# A nanobody against a Frankia HIT domain protein

The nanobody covered a surface of strands and flanking loops on a HIT domain-containing protein from unclassified Frankia, where hydrophobic side chains lay among histidines and arginines. All structures and binding effects described here were computed, and none was measured.

Target sequence: MRRYAGSVAFTPLNPATRGHTLVVPNRHHEGIWDVDRSTWQGLMGVVHLVAGKLRQELRPDGINIIQSTGEAATQTMFHLHVHLVPRYAGDAMGPIWPTREVHRASP

Starting nanobody: QVQLVETGGGLVQPGGSLRLSCTASGFTVSLQVMTWYRQAPGKQRELVAVIYPGDDTANYTDSVRGRFTISRDNTKNMVYLQMNSLKPEDTAVYYCNVFANSSWGQGTQVTVSS

Numbering is sequential along each chain and follows no antibody scheme. At the start, binder Phe99 in CDR3 lay against target Phe10, Leu22, Val24, Met77, His79 and His81, while CDR2 reached target Met1, Arg3, Val8 and Asn26. Each step mutated the current lead and was compared with it.

## CDR3 and the central patch

Step 1 combined Val29Ile (CDR1), Asn59Ser (CDR2) and Ala100Trp (CDR3) and was predicted to strengthen binding. Ala100 had only grazed target Leu22 and Met77, whereas the broad tryptophan ring rested on target Pro12, His20 and His83. Ser59 kept the hydrogen bond to the target's Asn26 backbone and added one to that of His28. Position 29 made no lasting contact in either form. The individual contributions were not separated, and all three mutations entered the current lead.

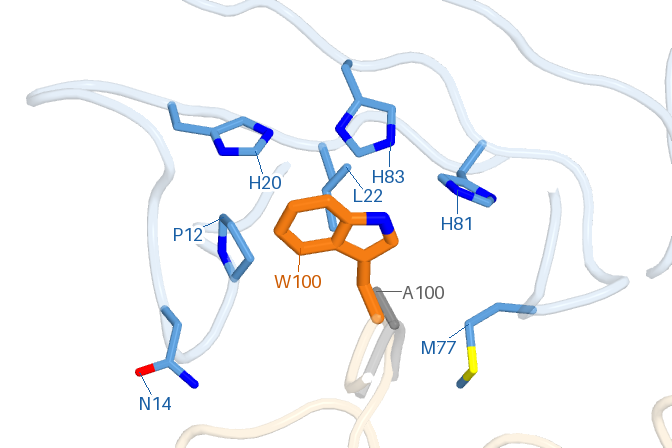
Ala100Trp near target Pro12, His20 and His83, with the old side chain in gray, the new one in orange and target residues in blue. Throughout, dashed lines are the polar contacts of just the one model drawn; the description keeps to bonds found in a majority of the models.

In step 2, Val98Thr in CDR3 was predicted to weaken binding greatly. Valine had packed against target Leu13, but threonine only brushed it, and binder Trp104 lost target Met77. The two side chains are similar in size, so a hydroxyl at a hydrophobic contact was the likely problem.

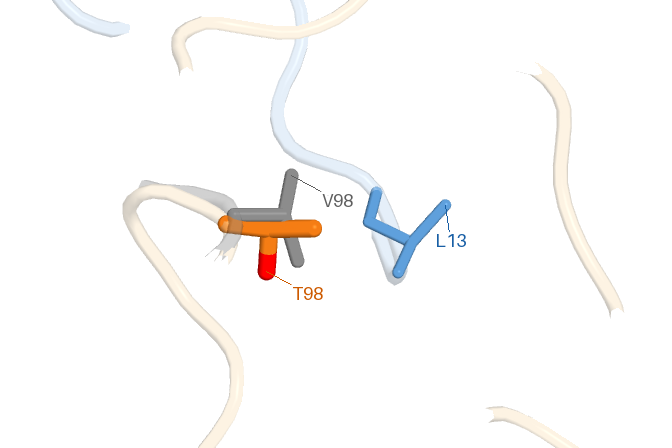
Val98Thr beside target Leu13.

Phe99Ile, in step 3, also weakened predicted binding sharply. Isoleucine kept target Phe10 and Met77 but lost Leu22, His79 and His81. A shorter, branched side chain apparently could not span the patch as the flat ring had.

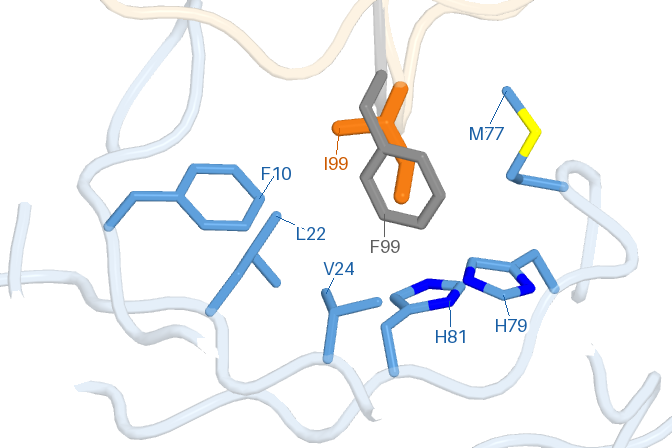
Phe99Ile among target Phe10, Leu22, Met77, His79 and His81.

Step 4 made Phe99Leu, Trp100Tyr and Asn101Leu in CDR3, and predicted binding became far weaker. The variant could not be placed reliably on the target, so its contacts were unknown. It had shrunk both aromatic side chains that gripped the surface, while Asn101 had only skimmed target Met77.

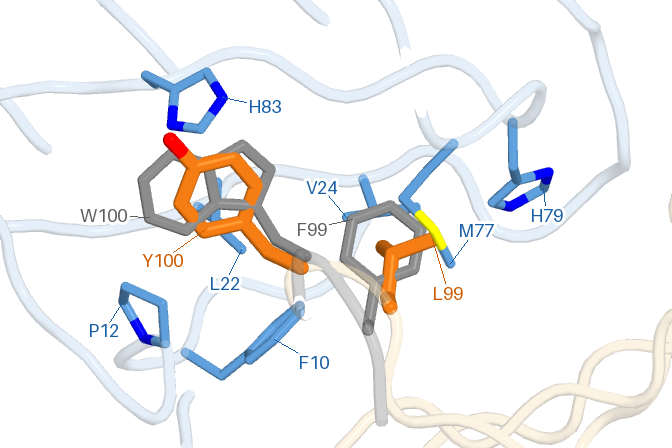
Trp100Tyr and Phe99Leu with target Phe10, Pro12, His79 and His83.

## CDR2 and the neighbouring loops

In step 5, Pro53Leu in CDR2 left predicted binding about the same. Leucine still covered target Met1, although the backbone hydrogen bond to target Arg3 disappeared. Small gains and losses elsewhere may have balanced, and the lead kept proline.

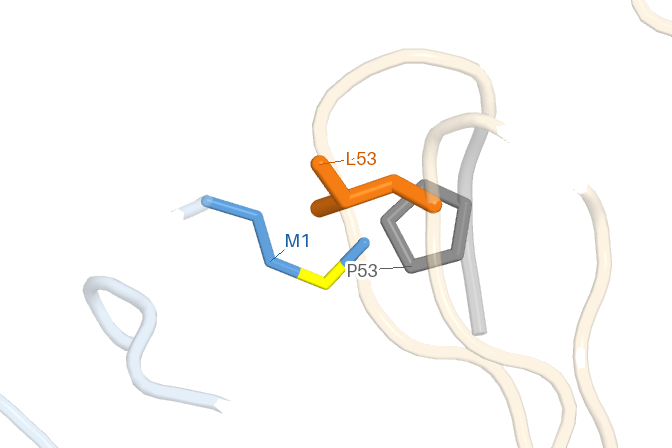
Pro53Leu next to target Met1.

Step 6 introduced Phe27Tyr in CDR1 with Tyr52Val and Asp55Glu in CDR2, and was predicted to weaken binding. Position 27 lost its hold on target Leu13. Val52 still met target Val8 but could not make tyrosine's hydrogen bond to target His79, while Glu55 preserved the salt bridge with target Arg3. The loss could not be assigned to one mutation.

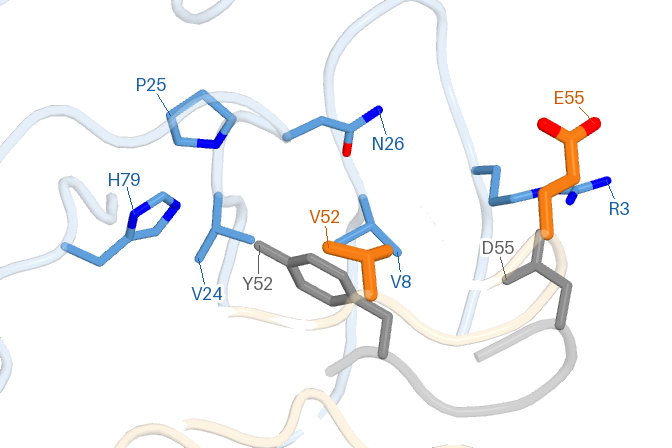
Tyr52Val and Asp55Glu with target Arg3, Val8 and His79.

With Tyr52Asp in step 7, predicted binding weakened drastically and no dependable pose emerged. A short, charged side chain was probably a poor match for target Val8, which the tyrosine ring had covered.

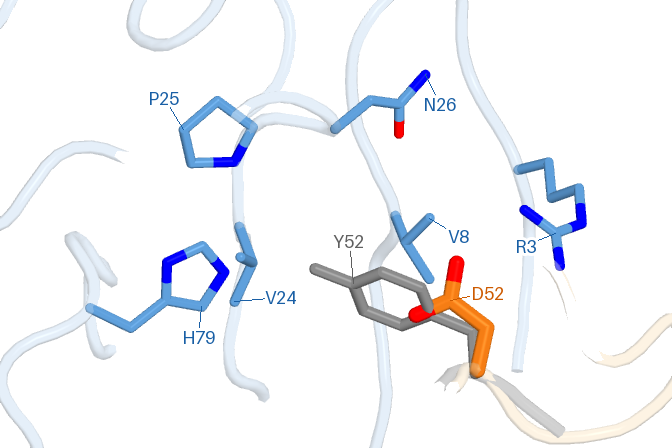
Tyr52Asp, laid onto the earlier design's pose, near target Val8, Val24 and His79.

Step 8, Val98Ile, made little difference to predicted binding and was not kept. Isoleucine packed against target Leu13 as valine had. Together with the threonine result, this suggested that hydrophobic character mattered more here than exact size.

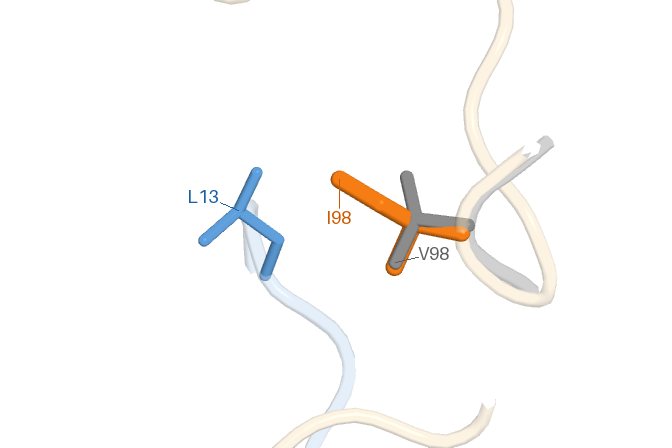
Val98Ile beside target Leu13.

Step 9 joined Tyr52Leu, Ser59Asn and Trp100Val, with essentially no change in predicted binding. Leu52 gave up the bond to target His79 and lay against target Val8 and Asn26. Asn59 kept the backbone hydrogen bonds and added packing against target Arg27 and His28. Val100 lost tryptophan's contacts and made only glancing ones. A gain in CDR2 may have offset a loss in CDR3, and the lead stayed as it was.

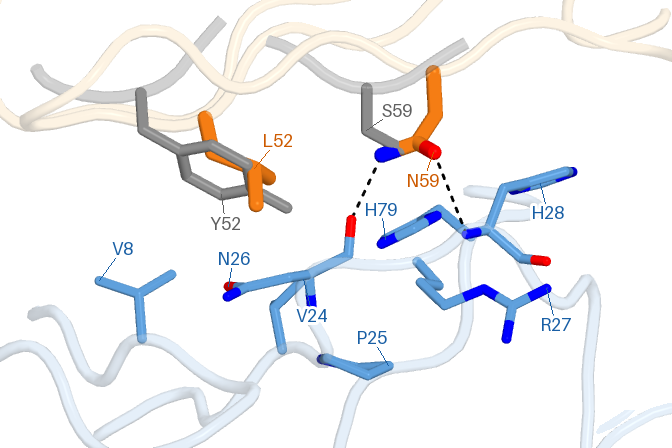
Tyr52Leu and Ser59Asn with target Val8, Asn26, Arg27 and His28.

Predicted binding also held steady for Asp55Asn in step 10. The salt bridge with target Arg3 became a neutral hydrogen bond, so the charge seemed dispensable. Asp55 stayed in the lead.

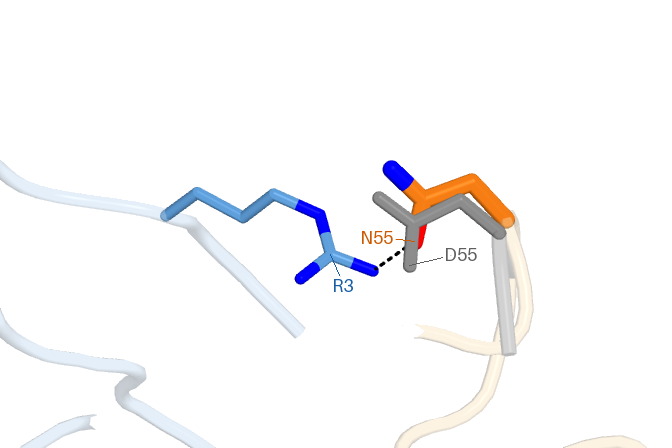
Asp55Asn facing target Arg3.

In step 11, Val50Ile and Thr57Asn in CDR2 with Asn101Arg in CDR3 had no clear effect on predicted binding. Ile50 touched target His79 more lightly than valine had, and position 57 traded its hydrogen bond to target Arg3 for packing. Arg101, like asparagine, scarcely reached target Met77. None was carried forward.

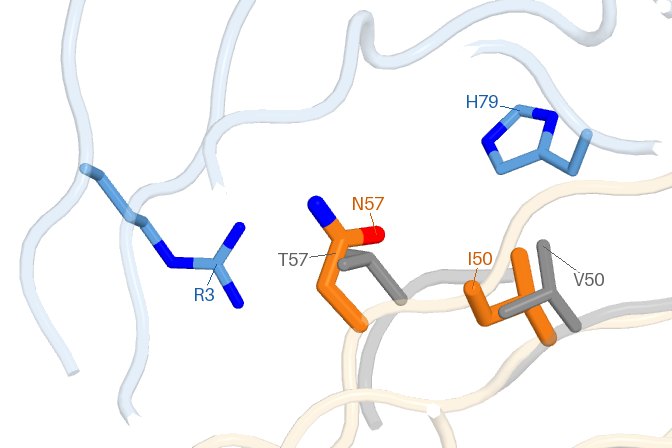
Thr57Asn and Val50Ile with target Arg3 and His79.

## Around target His79 and Asn26

Step 12, Phe99Gln, was predicted to weaken binding severely and left the complex without a trustworthy pose. A flexible polar amide presumably could not replace a ring lying among target Phe10, Leu22, Met77 and the nearby histidines.

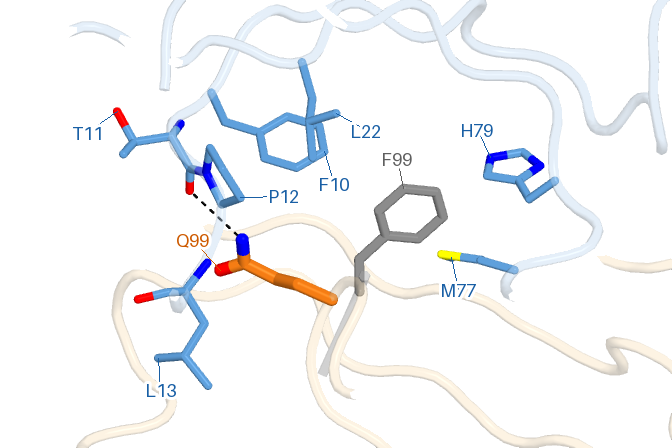
Phe99Gln with target Phe10, Leu22, Met77 and His79.

Val50His in step 13 brought a large drop in predicted binding. Histidine still packed against target His79, but the binder's framework residues Gln44, Leu47 and Trp104 lost target Phe78, His79 and Met77, respectively. The larger, more polar ring may have disturbed the fit, although similar losses had occurred harmlessly in step 9, so the contacts did not fully explain the result.

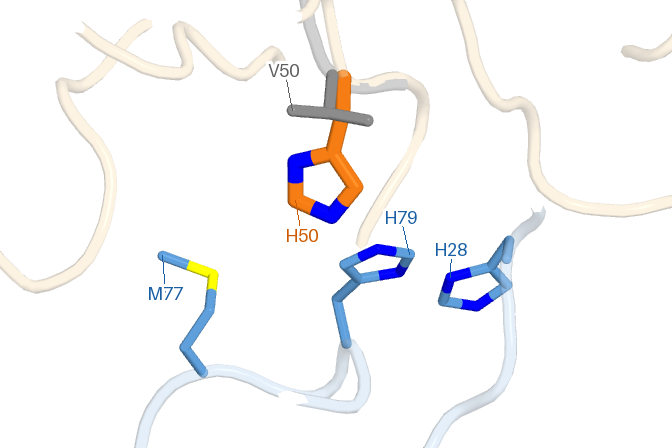
Val50His near target His28, Met77 and His79.

In step 14, Thr57Tyr left predicted binding roughly unchanged and was set aside. The hydrogen bond to target Arg3 gave way to packing against target Asn26, suggesting that this position could accommodate quite different side chains.

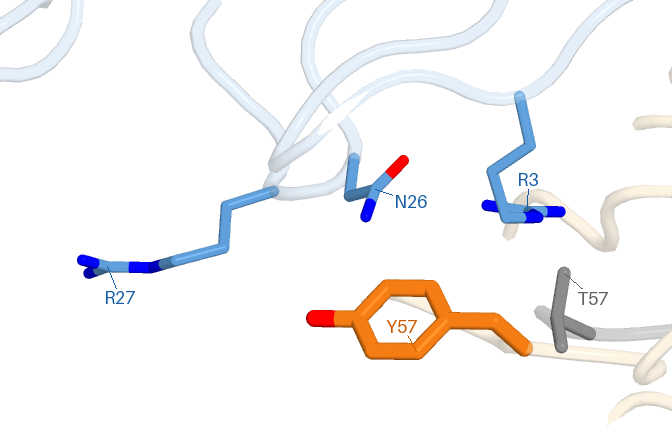
Thr57Tyr near target Arg3, Asn26 and Arg27.

Step 15 made Tyr52Leu alone and was predicted to strengthen binding greatly. Leucine gave up the hydrogen bond to target His79 but packed against target Val24 and Asn26 as well as Val8. Binder Gln32 also gained a hydrogen bond to the backbone of target Thr11. Leucine probably fitted this largely nonpolar site better than the bulkier tyrosine, with more reach than valine. This became the current lead, and it suggested that the other mutations in step 9 had masked a benefit.

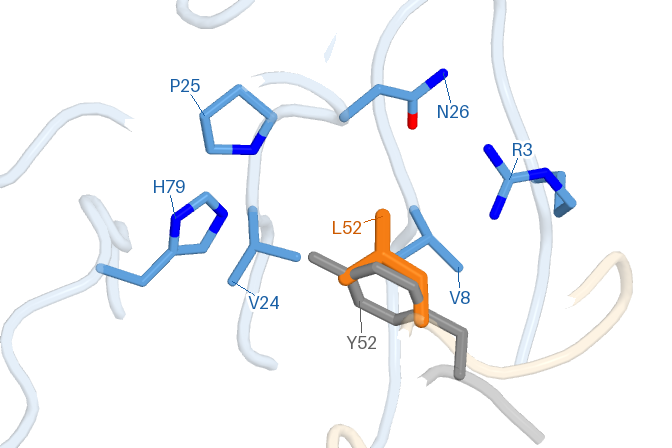
Tyr52Leu among target Val8, Val24, Asn26 and His79.

In step 16, Phe27Tyr, Thr57Ser and Ser59Gly together weakened predicted binding. Tyr27 and Ser57 kept their contacts with target Leu13 and Asn26, respectively. Gly59 lost serine's packing against target Arg27 and His28 and its bond to the His28 backbone, and binder Leu52 slipped off target Val24. Removing the side chain at 59 was a plausible cause, though it was not tested alone.

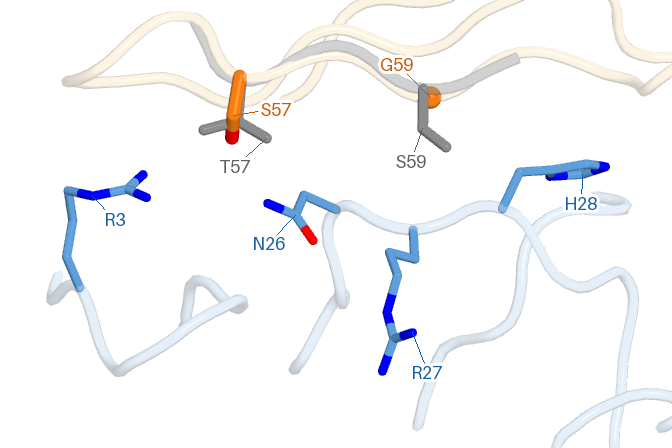
Ser59Gly and Thr57Ser with target Asn26, Arg27 and His28.

## Around target Phe10 and Met77

Step 17, Val33Ala in CDR1, was predicted to strengthen binding. Alanine still packed against target Phe10, while binder Thr35 and Tyr37 gained target Met77 and binder Val2 gained target Leu13. Some contacts with target Arg3 and His28 were lost. The smaller side chain may have let this face settle closer, and the mutation joined the current lead.

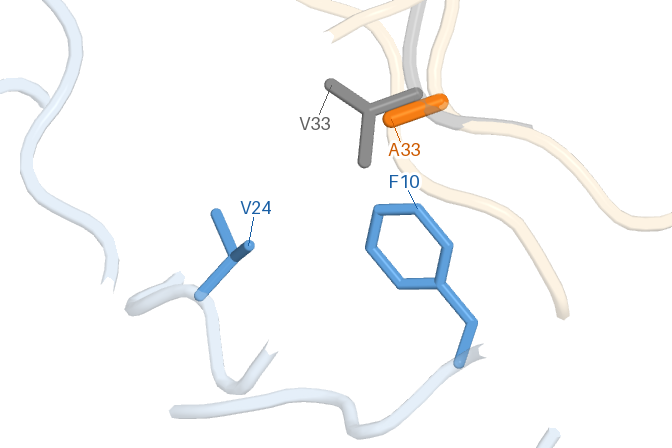
Val33Ala with target Phe10 and Val24.

Step 18 combined Leu31Gly in CDR1 with Leu52Met and Phe99Leu, and predicted binding was much weaker. Position 31 only grazed target Phe10 before and after, and Met52 kept leucine's contacts. Leu99 held target Val24 and His79 but lost Phe10, Leu22, Met77 and His81. Given steps 3 and 12, losing the ring was the likeliest cause.

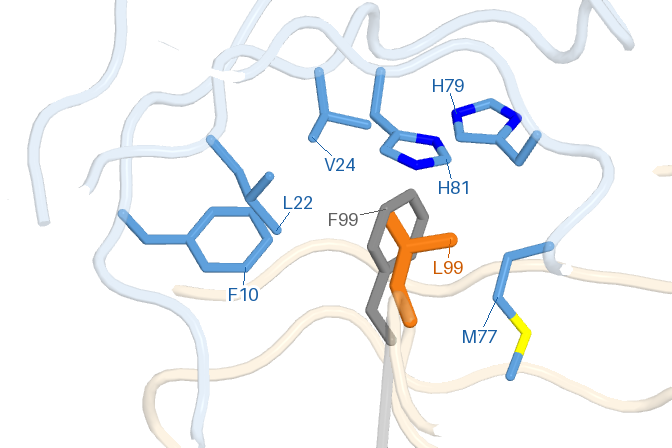
Phe99Leu among target Phe10, Leu22, Val24, Met77, His79 and His81.

In step 19, Leu52Tyr, Ser59Tyr and Trp100Leu were predicted to weaken binding markedly. Tyr52 regained its bond to target His79 but lost Asn26, and Tyr59 shifted from target Arg27 toward His79. Leu100 left target Pro12, His20 and His83 for Leu22, Met77 and His81. Reversing step 15 probably accounted for part of the loss.

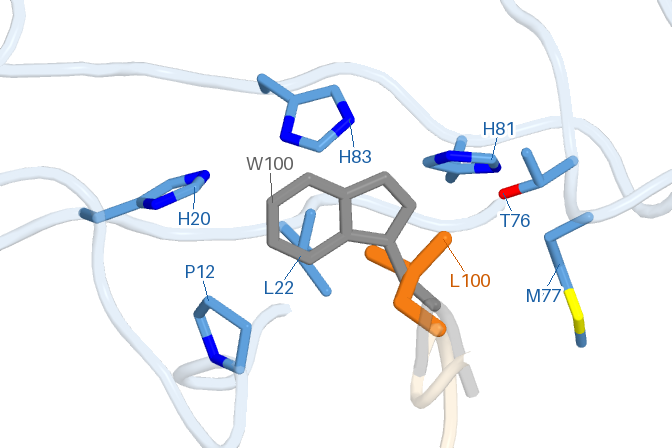
Trp100Leu with target Pro12, His20, Leu22, Met77, His81 and His83.

## The resulting interface

The best design overall came from step 17 and carried Val29Ile, Val33Ala, Tyr52Leu, Asn59Ser and Ala100Trp. It had a confidently modelled interface and was predicted to bind far more strongly than the starting nanobody.

Final nanobody: QVQLVETGGGLVQPGGSLRLSCTASGFTISLQAMTWYRQAPGKQRELVAVILPGDDTASYTDSVRGRFTISRDNTKNMVYLQMNSLKPEDTAVYYCNVFWNSSWGQGTQVTVSS

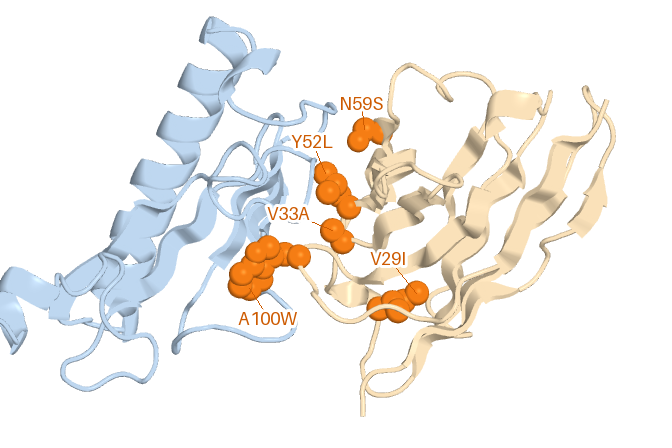
The final complex, with the target in pale blue, the binder in pale orange and side chains that differ from the start as orange spheres.

## What this target wants from a binder

The predictions favored phenylalanine at binder position 99, spanning the target patch of Phe10, Leu22, Val24, Met77, His79 and His81. Around it they favored leucine at 52 against target Val8 and Val24, alanine at 33 against target Phe10, valine or isoleucine at 98 against target Leu13, and a compact hydrophobic residue at 50 against target His79. Tryptophan at 100, covering target Pro12, His20 and His83, and serine or asparagine at 59, beside target Asn26 to His28, also appeared suitable, though neither position was changed alone.

Binder positions 53, 55 and 57, toward the target's N-terminus, were more forgiving, and the salt bridge to target Arg3 appeared optional. The predictions argued against giving up the ring at 99, and against polar or charged replacements in the hydrophobic contacts at 50, 52 and 98.